Single and paired edits to a minibinder for an AsnC/Lrp ligand binding domain protein

Wait

The target is the transcription regulator AsnC/Lrp ligand binding domain-containing protein from Burkholderiaceae.

Target sequence: MGHGISAIVRIRTTHAQIKQCLSAFDAMPEIVEAHRITGEDCFMVRMVVAEMTQLEMAIDALARFGPVTTSVVLASYPPKTIRGSQP

Starting minibinder sequence: SRRRERAIVRRLAEALLRRLERLLRQATDPEVRRQIRILIRLTRRIIRRMDRFDDLEAVARAVNEVFDSGRNGELSAAALAAMRRRLERVLA

The predicted pose of the binder on its target:
């Protein structure tokens, strides 16, 4: 995973398609996190793939639910610990 | 590193090229086909020049936006022209 390609994908879908979209995420091991968000898009997902071809296929599969916006990750920086995550 | 980032942008541009080649094989409208051929030529130029761009972020943005375009709808001549202008801008 650390040497693959990461992308952040936002999907604008309809309320009626939310469950189908979530089912698609579950079937796609390249999707490593998913968030339902406010704003113009309904979902934000992070994908990790070994090959750019895999990213293409994943994005094409998600585009059936509505417009997608893809940002390929050029670099990642260390996350911070969230205060509530400590016992 | 800058080298790894440039490699990622190159791979994205190569993916765009593959997508454009598929779209060309599927398109029947002569004007749409003409625009796709221009996009293919521009994308190849970007790939050839990848190691020479100073503003990698601008190139990445343009390639990414074009890579995203038209995925859940028909590609109109207007959409293709917008994609072309984005690539031309970074090659200027």
């Amino acid at each position: 995973m650390g040497h693959g390609i990461s992308a952040i994908v936002r999907i604008r879908t309809t309320h009626a398609q939310i469950k189908q979209c979530l089912s698609a995420f579950d079937a796609m091991p390249e999707i490593v996190e998913a968030h339902r968000i406010t704003g113009e898009d309904c979902f934000m997902v992070r994908m990790v793939v070994a090959e750019m071809t895999q990213l293409e296929m994943a994005i094409d599969a998600l585009a059936r639910f509505g417009p997608v916006t893809t940002s390929v990750v050029l670099a990642s920086y260390p996350p911070k610990t969230i205060r509530g995550s400590q016992p | 590193s800058r080298r790894r980032e440039r490699a990622i942008v190159r791979r994205l541009a190569e993916a765009l090229l593959r997508r454009l080649e598929r779209l060309l094989r599927q398109a029947t409208d002569p004007e749409v086909r003409r625009q796709i051929r221009i996009l293919i030529r521009l994308t190849r130029r970007i790939i050839r020049r990848m190691d020479r761009f100073d503003d990698l972020e601008a190139v990445a943005r343009a390639v990414n936006e074009v890579f995203d375009s038209g995925r859940n709808g028909e590609l109109s001549a207007a959409a293709l022209a917008a994609m072309r202008r984005r690539l031309e801008r970074v090659l200027a």

All structures and binding outcomes described here are computed predictions, and none comes from an assay.

Step 1. R4K+N64Y is predicted to be strongly deleterious. In the starting design, binder Arg4 hydrogen bonds to the backbone of target Gly4, and binder Asn64 to the backbone of target Thr70 and Val72. The variant cannot be placed reliably on the target. Lysine may not reproduce the arginine's bond, or tyrosine may fit poorly against the target strand. The starting design remains the parent sequence.

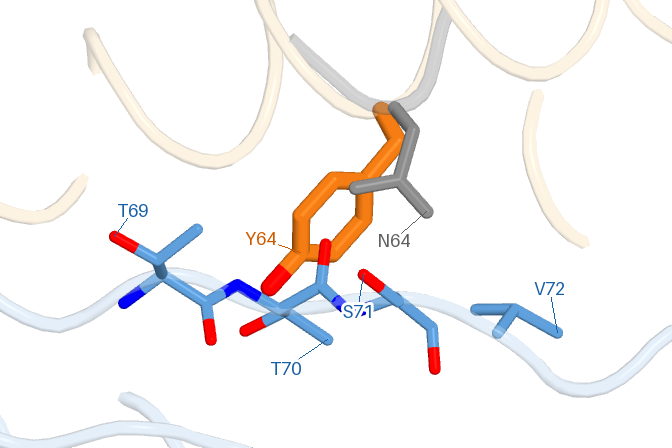
N64Y near target Thr69 to Val72, with the variant overlaid on the earlier pose, the old side chain gray, the new one orange and the target's residues blue. Dashes in these pictures mark polar contacts in a single prediction; the discussion ignores those that don't recur across predictions.

Step 2. With E5D+N72H, predicted affinity falls. Binder Asp5 still rests against target Leu74, as the glutamate does. Binder His72 keeps the asparagine's contact with target Pro67, reaches Gly66 and hydrogen bonds to the backbone of Ala63. These added contacts do not explain the decline, and neither edit is kept.

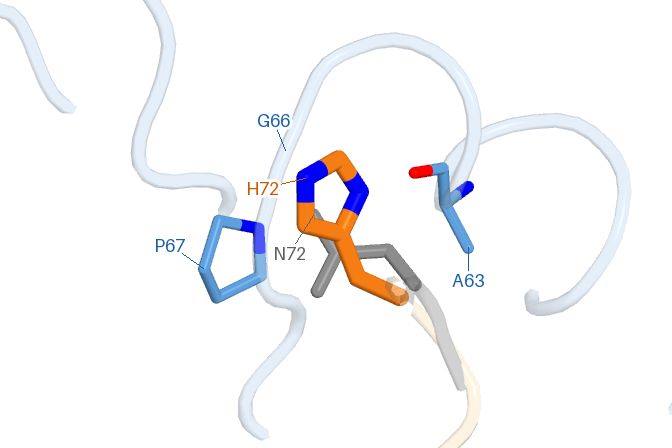
N72H beside target Ala63, Gly66 and Pro67.

Step 3. R11A+N64F is far less likely to bind, by the model, and has no dependable bound structure. Alanine cannot replace binder Arg11's contact with target Ile5 or its hydrogen bond to the Ala50 backbone. Phenylalanine has no polar group to take over the bonds of binder Asn64. Either loss could matter, and the parent sequence stands.

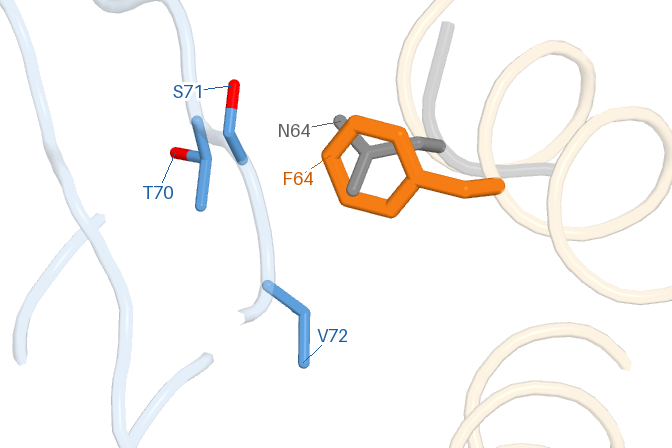
N64F next to target Thr70, Ser71 and Val72.

Step 4. Under I8W+D68Q, the modelled interface deteriorates sharply, leaving the binder's position uncertain. In the parent sequence, binder Ile8 lies against target Leu74, while binder Asp68 touches target Thr69 and hydrogen bonds to both the backbone and side chain of Thr70. Tryptophan may crowd the first site, and the longer, neutral glutamine may disturb the second. Both edits are discarded.

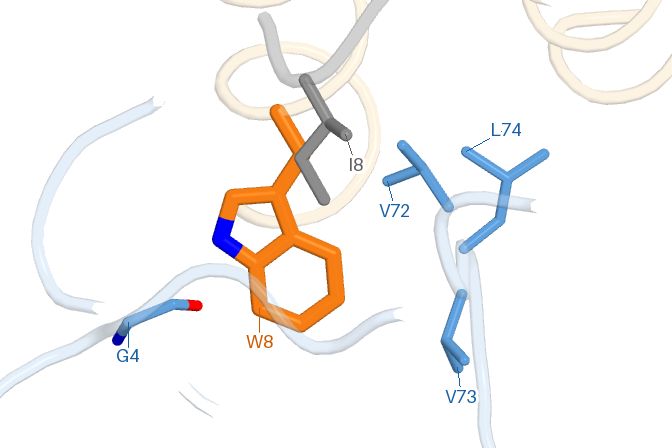
I8W among target Gly4, Val72, Val73 and Leu74.

Step 5. Predicted affinity falls steeply for R11F+A15R, which is rejected. No trustworthy complex emerges, so only the old contacts offer clues. Phenylalanine cannot make binder Arg11's hydrogen bond to target Ala50. Binder Ala15 sits close against target Met52 and Glu56, where an arginine may lack room despite the nearby negative charge.

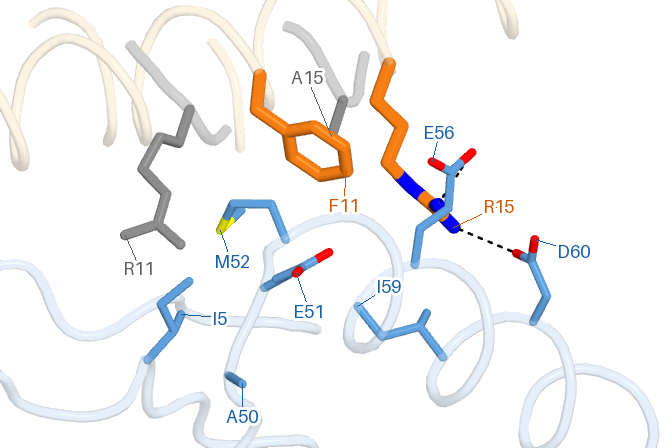
R11F+A15R with target Ile5, Ala50, Met52 and Glu56.

Step 6. R18H+F67E is predicted to be roughly neutral and is not adopted. Binder His18 loses the arginine's salt bridge to target Glu56. Binder Phe67, which covers target Glu56 and Ile59, gives way to a glutamate whose charge lies near that of Glu56. The salt bridge from binder Arg22 and some packing along the first helix also disappear. Binder Arg71 now pairs with Glu56, which may partly offset these losses.

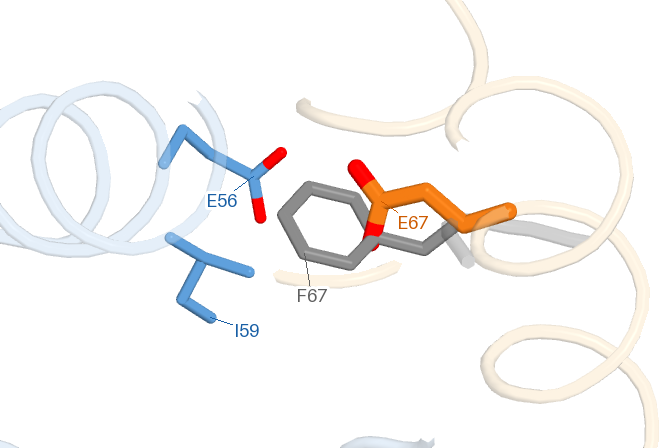
F67E facing target Glu56 and Ile59.

Step 7. R18H+D68M is less likely to bind, by the model, and is set aside. Binder His18 again makes no lasting contact. Binder Met68 lies against target Ile59 and Thr70 but cannot form the aspartate's hydrogen bonds to Thr70. Since R18H appears in the neutral pair of step 6, the loss of these bonds is the likelier cause.

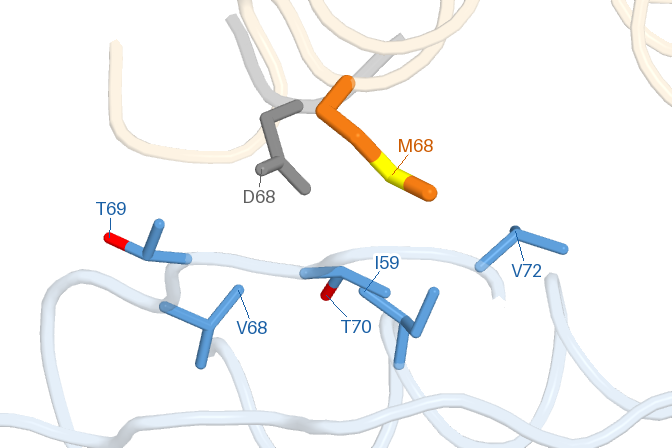
D68M near target Ile59, Thr69 and Thr70.

Step 8. The modelled interface improves with N64H+F67M. Binder His64 preserves the asparagine's hydrogen bonds to the backbone of target Thr70 and Val72, adds one to the Thr70 side chain, and lies along Thr70, Ser71 and Val72. Binder Met67 keeps the phenylalanine's contact with target Glu56 but not with Ile59. Binder Arg71 again bridges to Glu56 as Arg22 lets go. A closer fit to the strand may help, although the two edits are not tested separately. This variant becomes the parent sequence.

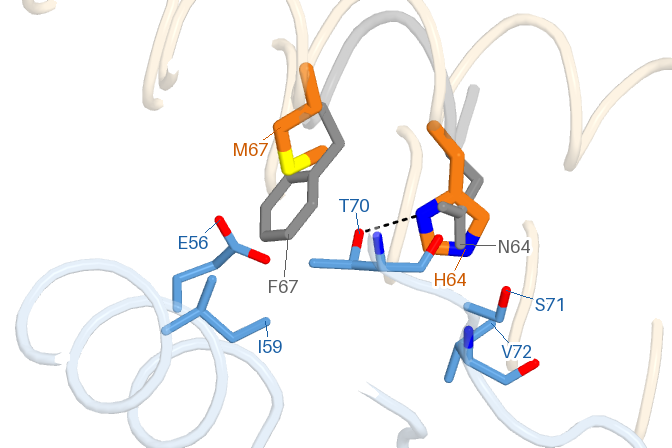
N64H+F67M with target Glu56, Ile59, Thr70, Ser71 and Val72.

Step 9. E5S+R71L makes predicted affinity fall sharply, and the model finds no convincing placement. Binder Arg71 in the parent sequence forms salt bridges with target Glu56 and Asp60 while resting on Ile59 and Ala63. Leucine offers a nonpolar surface but no charge for this acidic helix. Serine may also weaken the contact of binder Glu5 with target Leu74. The pair is dropped.

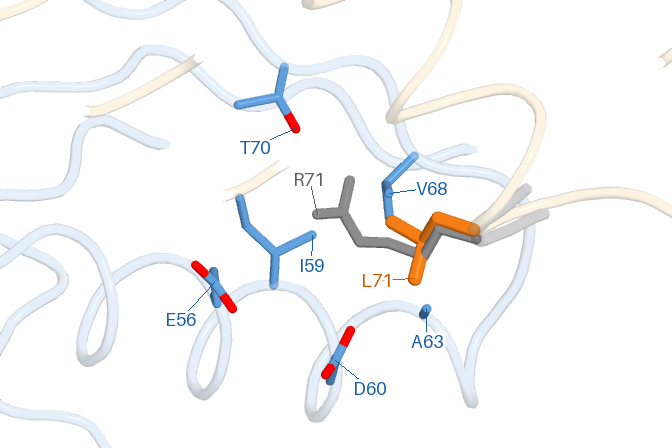
R71L beside target Glu56, Ile59, Asp60 and Ala63.

Step 10. R11Q+H64T is predicted to be beneficial. Binder residue 11 exchanges its contact with target Ile5 for one with Met52. Binder Thr64 only grazes target Thr70 and Val72, giving up the histidine's hydrogen bonds, so those bonds appear dispensable. Binder Asp68 and Arg71 both reach target Val68, and binder Leu12 replaces Ile8 against target Val72. The gain may reflect a better seating of the helices, but cannot be assigned to one edit. Both enter the parent sequence.

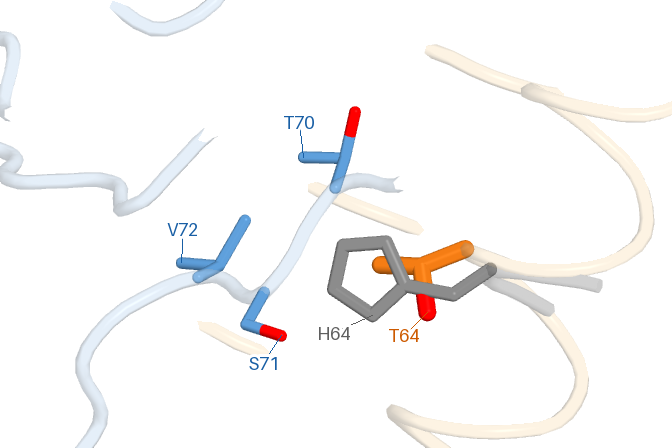
H64T next to target Thr70, Ser71 and Val72.

Step 11. With T64V+L75T, predicted affinity rises. Valine resembles threonine in shape, with a methyl in place of the hydroxyl, and binder Val64 settles against target Thr70. Binder residue 75 lies in a loop and has no persistent target contact before or after, while binder Asp68 loses touch with target Thr69. Better nonpolar packing at position 64 is a plausible cause, though an indirect effect of Thr75 is possible. Both edits pass into the parent sequence.

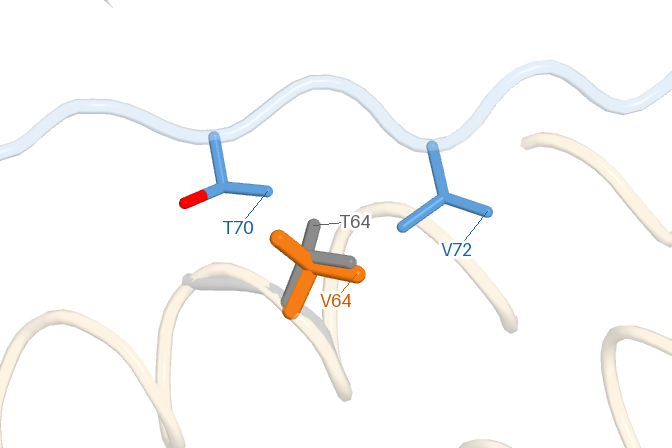
T64V with target Thr70 and Val72.

Step 12. L12W+D68F is predicted to be highly deleterious and is not retained. Binder Trp12 keeps the leucine's contacts with target Met52 and Val72 and adds Leu74. Binder Phe68 trades the aspartate's hydrogen bonds for packing against target Met52, Leu55, Glu56, Ile59 and Thr70. The binder moves, and its Arg4 and Glu5 lose their hold on the target. The large rings seem to gain surface at the cost of the original fit.

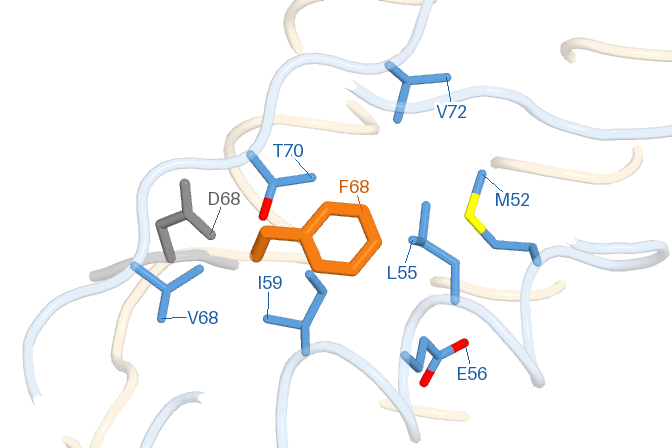
D68F among target Met52, Leu55, Glu56, Ile59 and Thr70.

Step 13. The modelled interface deteriorates severely under D68E+R71K, although both charges are conserved. Binder Glu68 retains the hydrogen bonds to target Thr70. Binder Lys71, however, merely brushes target Ile59, losing the arginine's salt bridge to Asp60 and its contacts with Ala63 and Val68. Binder Asn72 also leaves target Pro67. The contacts point mainly to the loss of Arg71, though the longer glutamate may contribute. The parent sequence is unchanged.

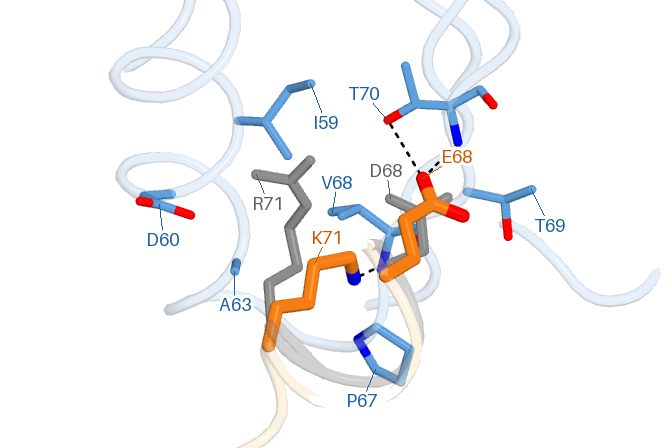
D68E+R71K near target Ile59, Asp60, Ala63, Val68 and Thr70.

Step 14. By the model, A60M+R71T is much less likely to bind. Binder Met60 extends the alanine's contact with target Leu74 to Val72. Binder Thr71 is short and uncharged, and only skims the target residues that arginine engages: Ile59, Asp60, Ala63 and Val68. The missing salt bridge and packing probably outweigh anything methionine adds, and neither edit is carried forward.

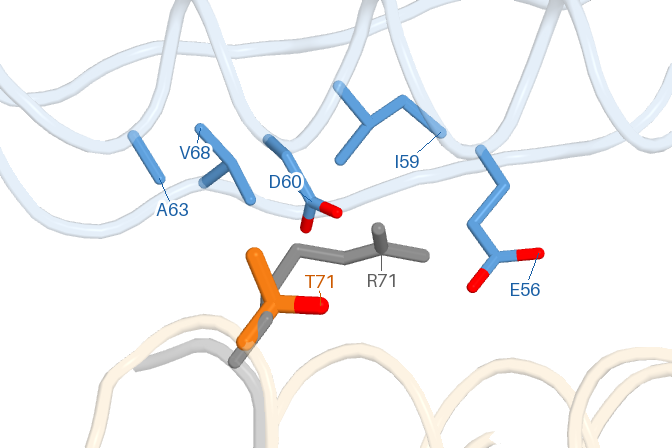
R71T facing target Ile59, Asp60, Ala63 and Val68.

Step 15. R18H+D68H brings a large fall in predicted affinity, with no well-defined complex, and is rejected. Binder Arg18 makes only a glancing contact with target Thr53 in the parent sequence, so it has little to lose. The more probable cause is position 68, where a histidine ring may be unable to match the aspartate's hydrogen bonds to target Thr70.

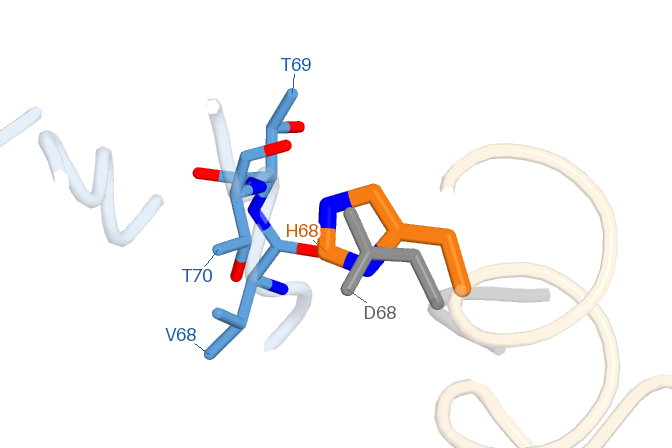
D68H beside target Val68, Thr69 and Thr70.

Step 16. For R18Y+R71K, the modelled interface deteriorates greatly, and the binder adopts a different position. Binder Tyr18, far from the arginine's place near target Thr53, meets Leu74 and Ala75 and hydrogen bonds to Tyr77. Binder Lys71 leaves the site around target Asp60 and only just reaches His3. As in step 13, positive charge alone seems insufficient at position 71. The parent sequence is kept.

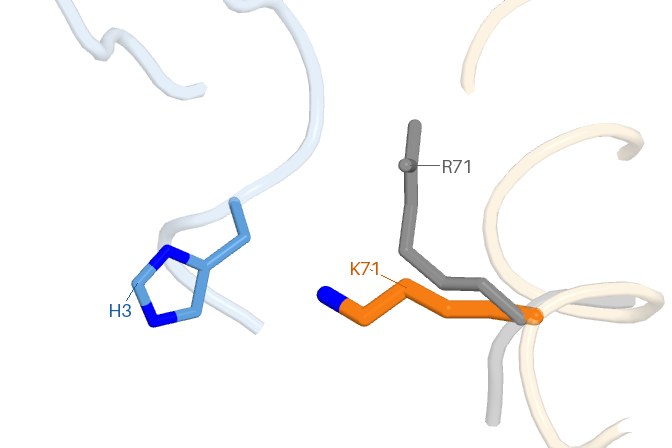
R71K near target His3, with the old binder overlaid on the new pose.

Step 17. L12I+R19K is predicted to be deleterious. Binder Ile12 touches target Met52 and Val72 just as leucine does, and binder Lys19 maintains the arginine's salt bridges to target Glu56 and Asp60. The contacts give no clear reason for the decline, though isoleucine's lower preference for helices could play a part. Neither edit is adopted.

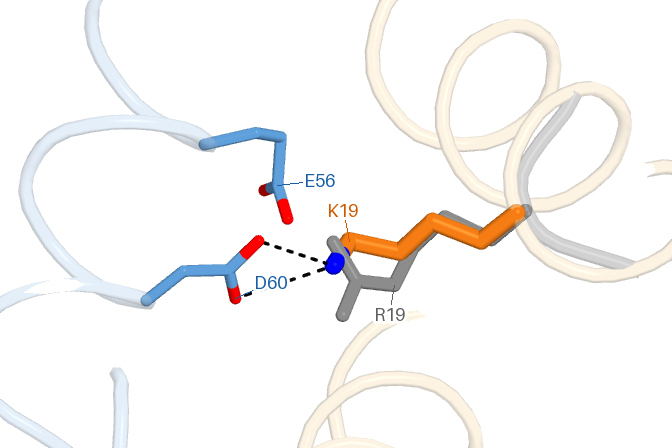
R19K with target Glu56 and Asp60.

Step 18. A60E+D68N is far less likely to bind, by the model, and its placement is unresolved. Glutamate brings a charge to where binder Ala60 meets the nonpolar target Leu74. Asparagine matches binder Asp68 in size but turns one acceptor oxygen into a donor group, which may spoil the bonds to target Thr70. Either could be responsible, and both are discarded.

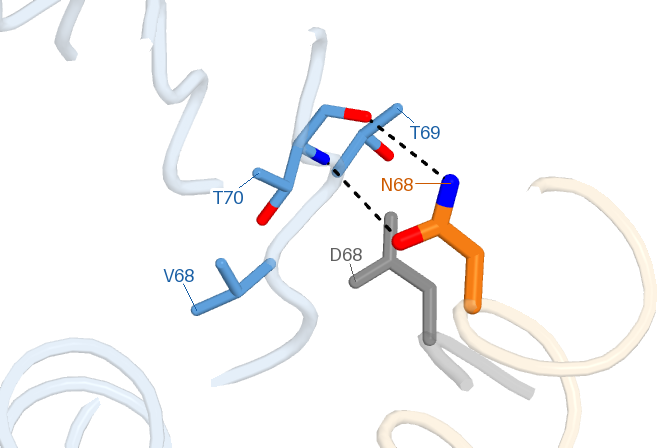
D68N next to target Val68, Thr69 and Thr70.

Step 19. Predicted affinity falls substantially with R4Y+Q11F. Binder Tyr4 loses the arginine's contact with target His3 and its hydrogen bond to the Gly4 backbone, lying only loosely near Gly4, Ile5 and Leu74. Binder Phe11 keeps the glutamine's contact with target Met52 and adds Thr53. The lost bond may explain the result, but Phe11 also appears in the deleterious pair of step 5. The parent sequence stands.

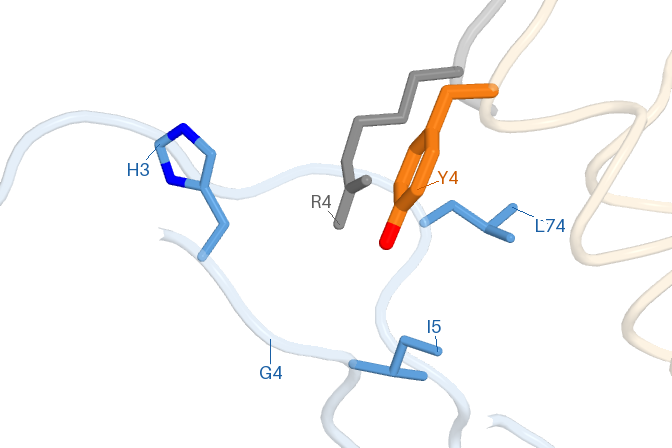
R4Y among target His3, Gly4, Ile5 and Leu74.

The best design is the one from step 11, which differs from the start by R11Q+N64V+F67M+L75T. Its interface is predicted with confidence, and by the model it is far more likely to bind than the starting design.

Final minibinder sequence: SRRRERAIVRQLAEALLRRLERLLRQATDPEVRRQIRILIRLTRRIIRRMDRFDDLEAVARAVVEVMDSGRNGETSAAALAAMRRRLERVLA

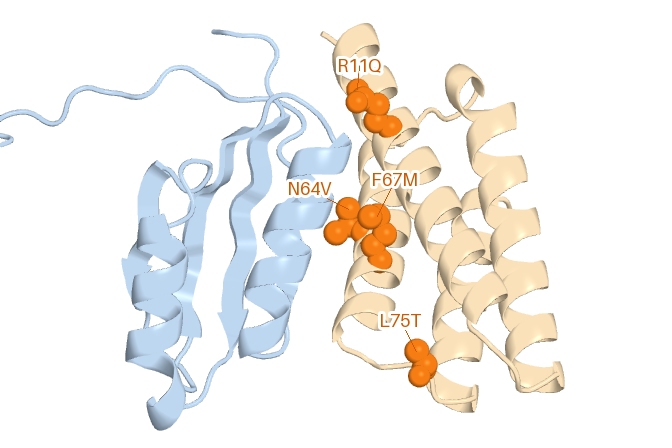
The whole final complex, with the target pale blue, the binder pale orange and the side chains that differ from the start shown as orange spheres.

Against this target, the predictions favor two anchors on the binder's third helix. Asp68 places a short carboxylate against the backbone and side chain of target Thr70. Arg71 combines a salt bridge to target Asp60 with packing against Ile59, Ala63 and Val68. Every variant that replaces either anchor fares worse, even with a similar residue, although each also carries a second edit. Nearby, position 64 does best with a compact, nonpolar valine against target Thr70 and needs no hydrogen bond.

On the first helix, the favored design has Arg4 bonded to the backbone of target Gly4 and Arg19 paired with target Glu56 and Asp60. Modestly sized side chains fill the rest: binder Gln11 and Leu12 meet target Met52, binder Ala15 lies against target Glu56, and binder Ile8, with Ala60 from the third helix, covers target Leu74. The predictions argue against tyrosine or phenylalanine at position 64, tryptophan at 8 or 12, and any gain in contact area that comes at the expense of Asp68 or Arg71.